Designing a minibinder against a Campylobacterales AAA+ ATPase domain

A phenylalanine sits amid charged side chains on a largely helical surface of the ORC1/DEAH AAA+ ATPase domain-containing protein from Campylobacterales. That surface was the target site for a minibinder of 87 residues.

Target sequence: MKNVDLNQVCEELEIFLKVQNISQAALGRAIGVSSASISTFRKGEYKGNNKELGRKIKLYLDNYAKKKSKDIKEVAIFESKDKQMADFVINEAVRDKEIAIIVGCAGSGKSTIAKDYSRLHPNAILIEATLHSTARVILDELCERTHISGGRNLHEKVLLIAKELKRRDVVIFIDEAEHLSVRALEDLRRIWDFSSCPLILFGTEILLKNLIGKNGELRQLYSRIGGKWHLKGLSEAETNEVFIKGIHAYTKGNFRSSVKLYKRACRLAELHNVKLDKDIIAQAVSMIIL

Starting binder sequence: MSRYERLVRRLKREVREFIEDYGRGDSLEDLEEQEEKLMALLKVLVEIEDDGEGLEDNDEDFYELYDISLREYRKVSRKIRRLRARQ

Backbone model:
Amino acid sequence: MKNVDLNQVCEELEIFLKVQNISQAALGRAIGVSSASISTFRKGEYKGNNKELGRKIKLYLDNYAKKKSKDIKEVAIFESKDKQMADFVINEAVRDKEIAIIVGCAGSGKSTIAKDYSRLHPNAILIEATLHSTARVILDELCERTHISGGRNLHEKVLLIAKELKRRDVVIFIDEAEHLSVRALEDLRRIWDFSSCPLILFGTEILLKNLIGKNGELRQLYSRIGGKWHLKGLSEAETNEVFIKGIHAYTKGNFRSSVKLYKRACRLAELHNVKLDKDIIAQAVSMIIL
Amino acid sequence: MSRYERLVRRLKREVREFIEDYGRGDSLEDLEEQEEKLMALLKVLVEIEDDGEGLEDNDEDFYELYDISLREYRKVSRKIRRLRARQ
């Protein structure tokens, strides 16, 4: 069991009050002590149990960082324009029994959108493609998820899956679909042809490039796509609301990049005992890959 | 003309004759038989598509055949669902 280092806690508290725009009185209310107790603790003049007060302060500081990180994630997922537009495209495809694609670069939040939508739709079958996801692997997973056995070859598996999907009211989501082979994508197109089961493909710009194709290998699938949304990232206004002014200029609203930059800037401000401003953000940019 | 090109043109004619056949019937049993025949055809078309030989330079007729067969299959399937929902 480690003892609380009162000098370290006091130093952390000073940085926190400068960086996080939380009043001393608000902190005191949160941990059940007077503003005067905190003031005397900061001066080294607290006459009560300093170890106990230091532990309360340290716990609050640690929990505040954890809670703020969670709140940022939830706000970005729940309230973004990209989330709203992706949901609209997906809802239209599900209603009209179409194929749709959601395209976004790494860190744009496409996997989070796919998982959140699938959680809210209990009839969703979410498959996460990998570099090892051959046509057989994808069809075998679909067979498992639909409780089908049989099919001596891939053609028979396609027909069996489509027959079962025709009977059920489900939607298929494929995350990281840029990893799918031409054969796998064409088998998914055939399943949609024969079942009308809505199919939502999530991927990077590589997925869109693959669908267009130099030789037109996927033109049949491409012609069947009824909706598309290309994730734009958080707008400047959204980024400012979720993080702070100055982040969007460097990240262009990419969620992963914005979280990375914001966290590094906060840490630099804490380390240097200064307010989080444009100069600290610029310094943080030089230390990371966006 | 390749063997595939001749086959595709023959099947396209046969599918159009099937679509235009007034004697097909509209009972649930008739429609189920029609659906089964159309799916058997679509299975053959998928095998031809995967083989790829003979389609590379002249696949317009093949996809026309595929599309008319698929449309009719879906049409028959919808009729079956409507009849089953009433029962």

Every structure and binding outcome described here was computed, and none was measured.

In the starting model, the target's phenylalanine, F194, was surrounded by M39, L42 and V46 from the binder's second helix and by L70 and Y73 from its third. Polar binder residues nearby met the target's H155, K166, R189, R190 and D193, while the early part of the third helix reached the target's R219, Q220 and R224. Each candidate was made by mutating the best design so far and was then compared with it.

1. The modeled complex suggested that V to E at position 46, together with D to P at position 50, greatly loosened binding relative to the starting design. In the binder's second helix, V46 had rested against target residues H155, R190 and F194, while D50 had formed a hydrogen bond to H155 and a salt bridge with R190. The candidate could not be placed reliably on the target. A charge beside an aromatic ring and a proline within a helix could each have been costly, but their effects were not separated. Both mutations were discarded.

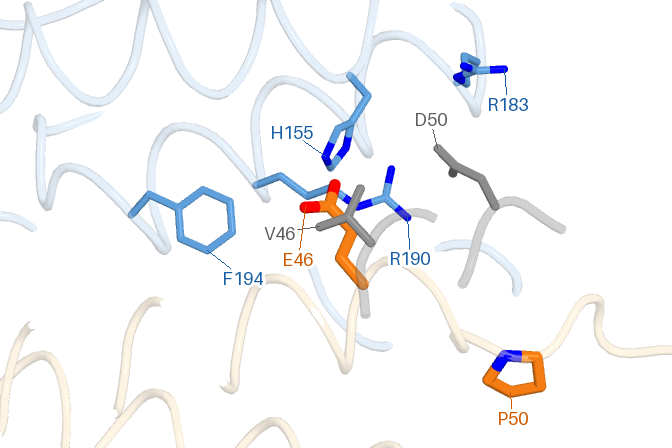
V to E at position 46 and D to P at position 50, with old side chains in gray, new ones in orange, and target residues H155, R183, R190 and F194 in blue. Each close-up shows one of several predicted models, with close polar atoms joined by dashes; the text follows the consensus of the predictions, so the two can differ.

2. The binder was modified through D to Y at position 59 and L to K at position 70, and its predicted affinity fell sharply. In the third helix, D59 had paired with the target's R219, and L70 had lain against the target's D193 and F194. No dependable binding arrangement emerged. The pair of mutations removed an acidic partner for arginine and put a charge at a nonpolar contact, either of which might account for the loss. Neither was kept.

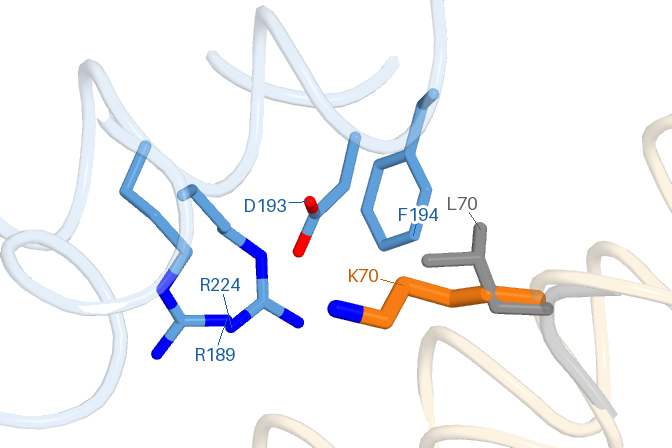
L to K at position 70, overlaid on the earlier design's pose, with target residues R189, D193, F194 and R224.

3. Should Y to H at position 63 be adopted, the prediction ran, the target would be held more weakly. Histidine preserved this third-helix position's contact with the target's Q220 and added a hydrogen bond to R219. However, the binder's D59 lost its salt bridge to that same arginine, and its M39 lost contact with the target's L159. The new bond apparently did not repay these losses, and Y63 stayed.

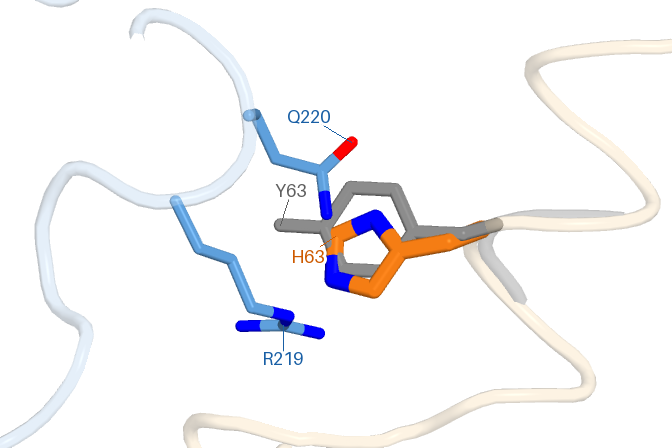
Y to H at position 63, with target residues R219 and Q220.

4. The model indicated that L to F at position 42 tightened binding. Both side chains reached from the second helix to the target's F194, but phenylalanine offered a broader, aromatic surface, which may have suited the opposing ring better. The gain came even though the binder's M39 lost touch with F194 and its R74 with the target's W192. This candidate became the best design so far, and F42 was carried forward.

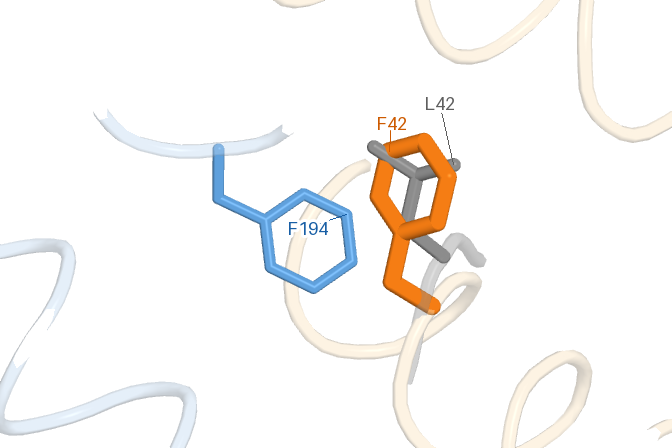
L to F at position 42, with target residue F194.

5. With the mutation L to A at position 70, computed affinity dropped steeply. Leucine had extended to the target's D193 and F194, whereas the alanine candidate yielded no trustworthy complex. Alanine is generally comfortable in a helix and introduces no charge, so the likeliest cause was the missing nonpolar bulk. L70 was retained.

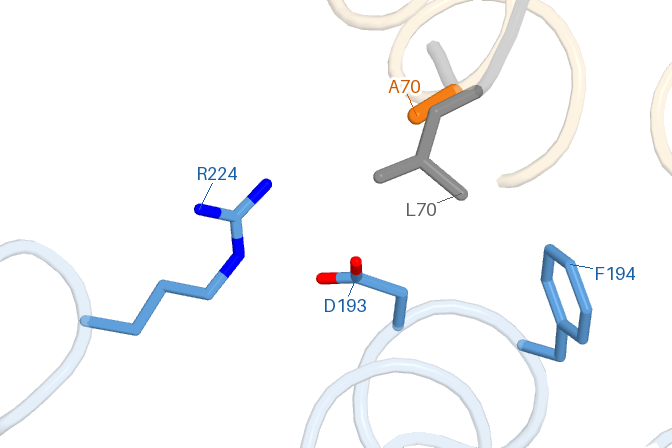
L to A at position 70, with target residues D193, F194 and R224.

6. Were Y to W at position 63 and L to A at position 70 adopted, the target was expected to be held far more weakly. Tryptophan kept the contact with the target's Q220 and also reached R189, but alanine only grazed D193 and no longer met F194. Elsewhere, the binder's E35 and Y73 lost their polar links to the target's K166, and its D59 parted from R219. Since alanine had already been damaging alone, it probably drove this result too, leaving the worth of tryptophan unknown. Both mutations were dropped.

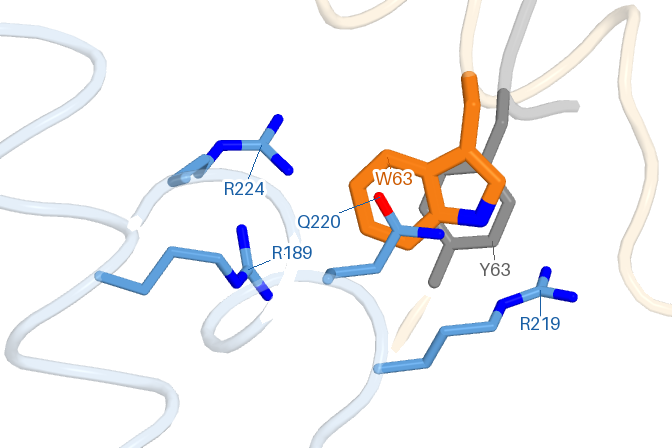
Y to W at position 63, with target residues R189, R219, Q220 and R224.

7. The modeled complex suggested that D to E at position 67 left binding essentially unchanged. In the best design so far, this third-helix aspartate only brushed the target's R224, and the longer glutamate formed a salt bridge with it. Such pairs can yield little, because both charges give up contact with water and both side chains lose freedom. That may have been the case here, and the mutation was not carried forward.

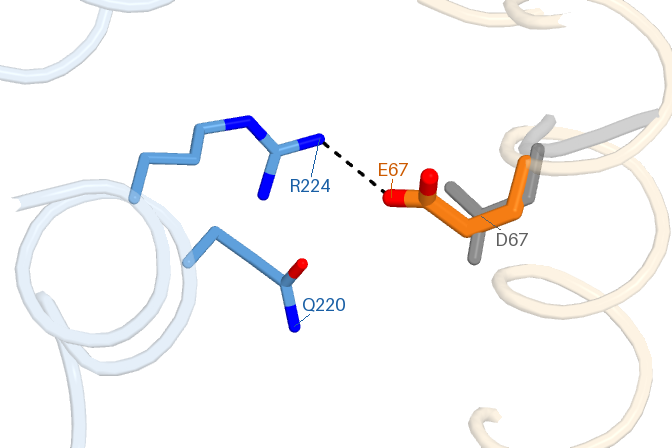
D to E at position 67, with target residues Q220 and R224.

8. It was through F to L at position 42 and L to R at position 70 that the binder was next modified, and its predicted affinity fell a long way. F42 and L70 had both touched the target's F194, and without them the model found no convincing placement. The first mutation undid an earlier gain, but it merely restored the starting residue. Arginine, which brought a charge to the site of a nonpolar contact, was therefore the stronger suspect. The candidate was set aside.

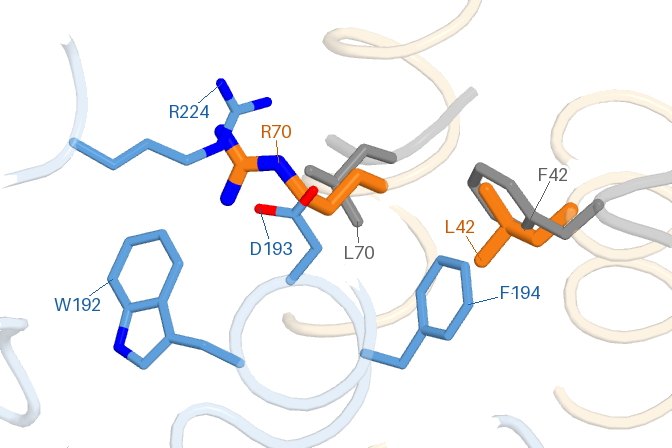
L to R at position 70 and F to L at position 42, with target residues W192, D193, F194 and R224.

9. Should V to I at position 46 be adopted, the target would be held about equally tightly, according to the model. Isoleucine met the same target residues as valine, namely H155, R190 and F194. Its extra carbon seemed to be accommodated without finding anything new to engage, and V46 remained in place.

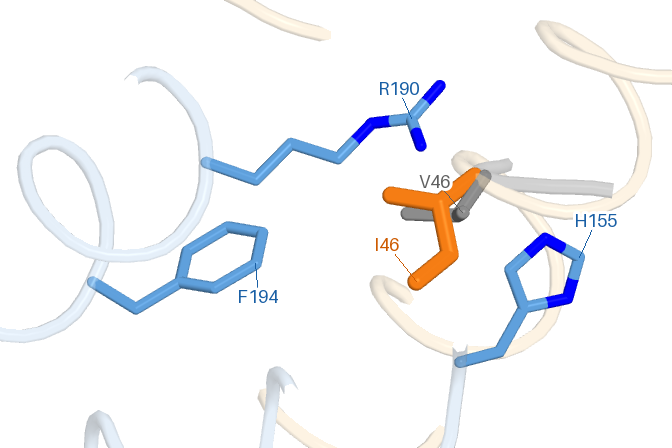
V to I at position 46, with target residues H155, R190 and F194.

10. The prediction was that D to E at position 50, combined with Y to K at position 73, loosened binding. Glutamate preserved the links to the target's H155 and R190, but it lost a salt bridge that D50 made with R183 in the best design so far, and it approached the like-charged D187. In the third helix, lysine still touched the target's F194 but exchanged tyrosine's hydrogen bond to K166 for bonds to the backbone of D193 and F194. Neighboring packing also shifted, with the binder's V46 losing H155 and R190. Charge repulsion or the missing aromatic ring could have been responsible, and neither mutation was kept.

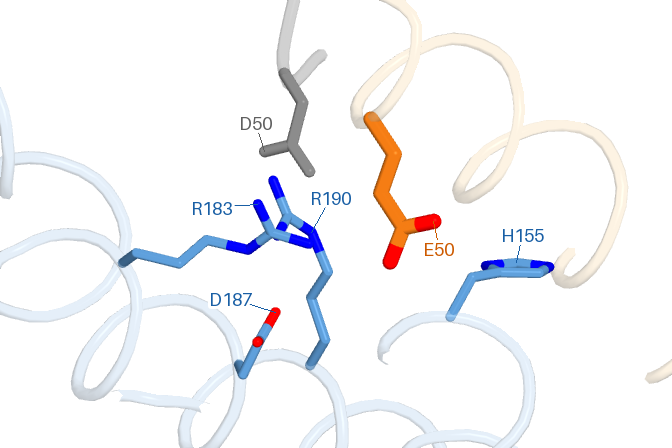
D to E at position 50, with target residues H155, R183, D187 and R190.

11. The binder received L to Q at position 70, and its modeled affinity declined severely. Glutamine stayed against the target's D193 and even formed a hydrogen bond with it, but the contact with F194 disappeared. The binder's R74 also lost its bond to the D193 backbone, and its M39 left the target's L159. A polar side chain of roughly similar size thus seemed unable to replace leucine's hydrocarbon surface, and L70 was retained.

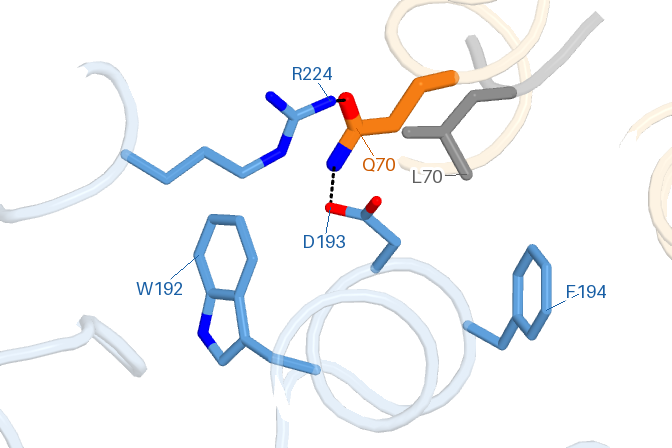
L to Q at position 70, with target residues W192, D193, F194 and R224.

12. If F to W at position 42 were adopted, the predicted hold on the target would be weaker. Tryptophan touched the target's V158, L159 and R190 as well as F194, while the binder's K43 lost contact with L159. These wider contacts did not readily explain the decline, although the larger ring may have crowded a space that fitted phenylalanine. F42 stayed.

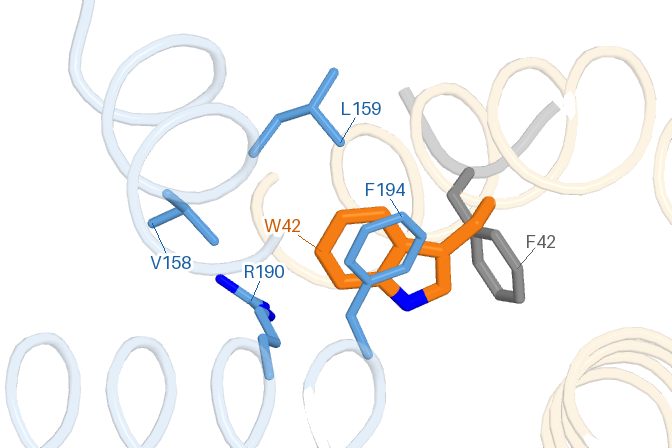
F to W at position 42, with target residues V158, L159, R190 and F194.

13. The model suggested that Y to H at position 66 loosened binding greatly. From the third helix, tyrosine had formed hydrogen bonds to the target's R189 and D193. With histidine, the binder's position on the target became uncertain. Histidine can also form hydrogen bonds, but it is shorter and probably could not reach the partners of the tyrosine hydroxyl. The mutation was discarded.

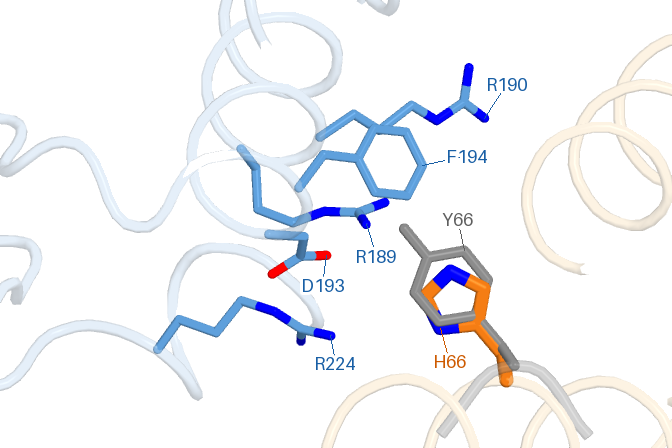
Y to H at position 66, with target residues R189, R190, D193, F194 and R224.

14. The binder was modified through V to Q at position 46 and R to E at position 84, and its predicted affinity rose. Glutamine gave up valine's contact with the target's F194, kept H155 and R190, reached V158, and formed a hydrogen bond to the H155 backbone. The binder's M39 and Y66 also gained packing against the target's K163 and D193, respectively. Position 84, late in the third helix, had no persistent target contact before or after. Glutamine offered the more visible explanation, but neither mutation was tested alone. Both were carried forward in the new best design so far.

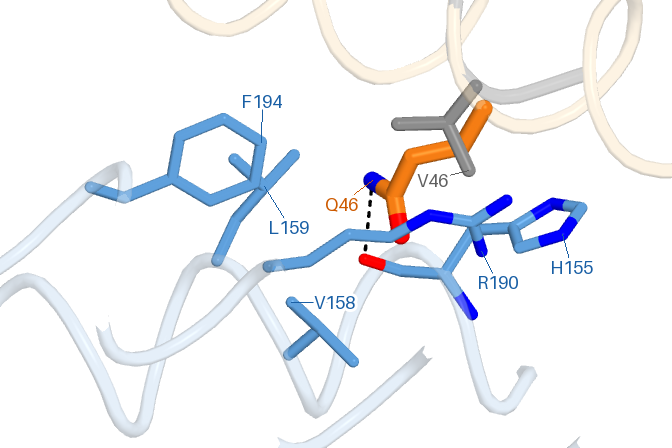
V to Q at position 46, with target residues H155, V158, L159, R190 and F194.

15. Were Q to L at position 46 adopted, the target was expected to be held about as tightly as before. Leucine lost the backbone hydrogen bond and the contact with the target's V158, but it regained F194 while still touching H155 and R190. Nonpolar packing may have balanced the lost bond, or that bond may have been worth little. Q46 was kept.

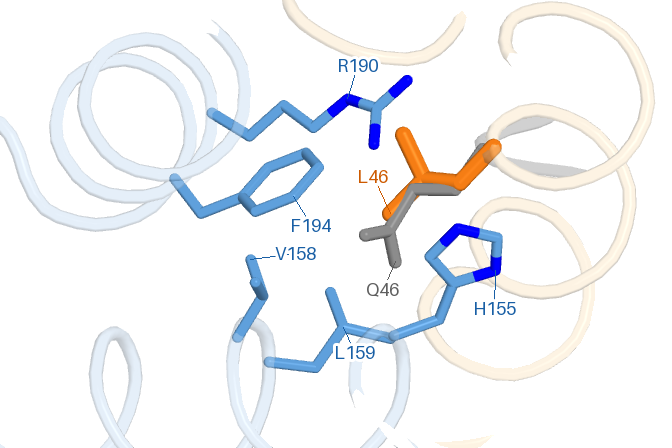
Q to L at position 46, with target residues H155, V158, L159, R190 and F194.

16. The modeled complex suggested that Q to I at position 46, together with D to E at position 67, made no appreciable difference to binding. Isoleucine traded contacts much as leucine had, and glutamate again paired with the target's R224. Elsewhere, the binder's D50 came near the target's acidic D187, and its M39 lost contact with K163. Isoleucine candidates had now matched both the valine and the glutamine designs, a further reason not to credit the earlier gain to glutamine alone. Neither mutation was taken up.

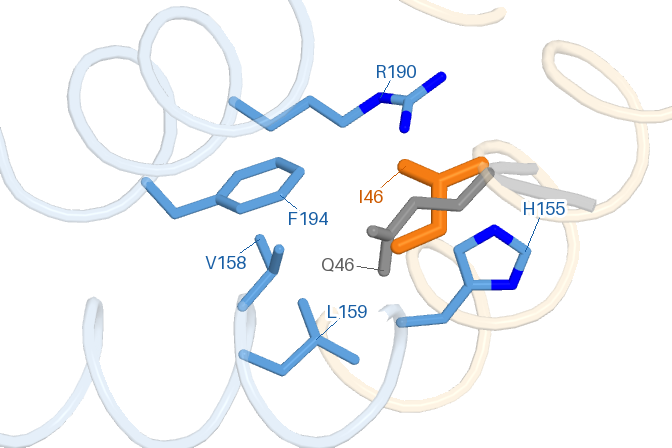
Q to I at position 46, with target residues H155, V158, L159, R190 and F194.

17. With the mutation E to L at position 36, computed affinity held steady. Neither side chain at this second-helix position made lasting contact with the target, so the added nonpolar surface presumably had nothing to rest against. E36 was left in place.

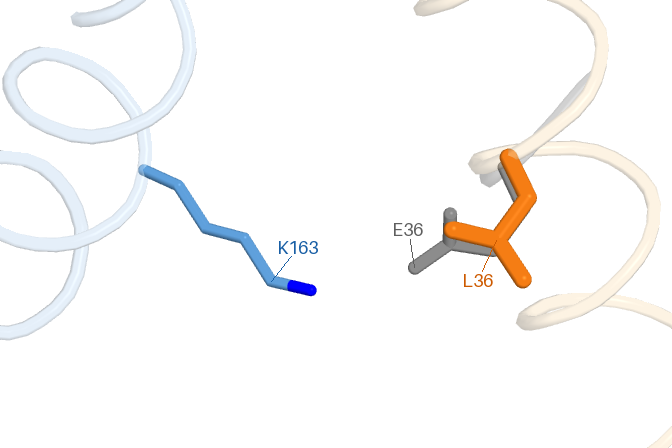
E to L at position 36, with target residue K163.

The best design overall was candidate 14, which carried L to F at position 42, V to Q at position 46 and R to E at position 84. It was predicted to bind far better than the starting design, and its interface was modeled with confidence.

Final binder sequence: MSRYERLVRRLKREVREFIEDYGRGDSLEDLEEQEEKLMALFKVLQEIEDDGEGLEDNDEDFYELYDISLREYRKVSRKIRRLEARQ

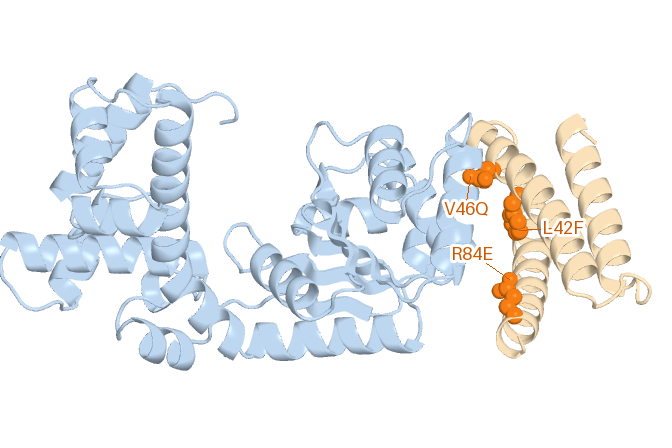
The whole final complex, with the target in pale blue, the binder in pale orange, and the side chains that differ from the start as orange spheres.

The predictions favored a binder that met the target's F194 with nonpolar side chains of suitable size. Leucine at binder position 70 was the clearest requirement, since alanine and glutamine each caused a large predicted loss, as did the pairs of mutations that included lysine or arginine. At position 42, phenylalanine did better than both the smaller leucine and the larger tryptophan. Position 46 was more permissive, with glutamine, leucine and isoleucine faring similarly, and any contribution from E84 remained unexplained by contacts.

Around that center, the predictions favored tyrosine over histidine at binder position 63, beside the target's Q220, and much more strongly at position 66, where it linked the target's R189 and D193. The best model also retained the binder's D50 against H155 and R190, its Y73 against K166 and F194, and its D59 against R219, although these were mutated only alongside other positions. An added salt bridge at position 67 or a leucine at position 36 brought no predicted benefit. The changes to avoid were a small, polar or charged residue at position 70, an oversized ring at position 42, a shorter ring at position 66, and glutamate at position 46 combined with proline at position 50.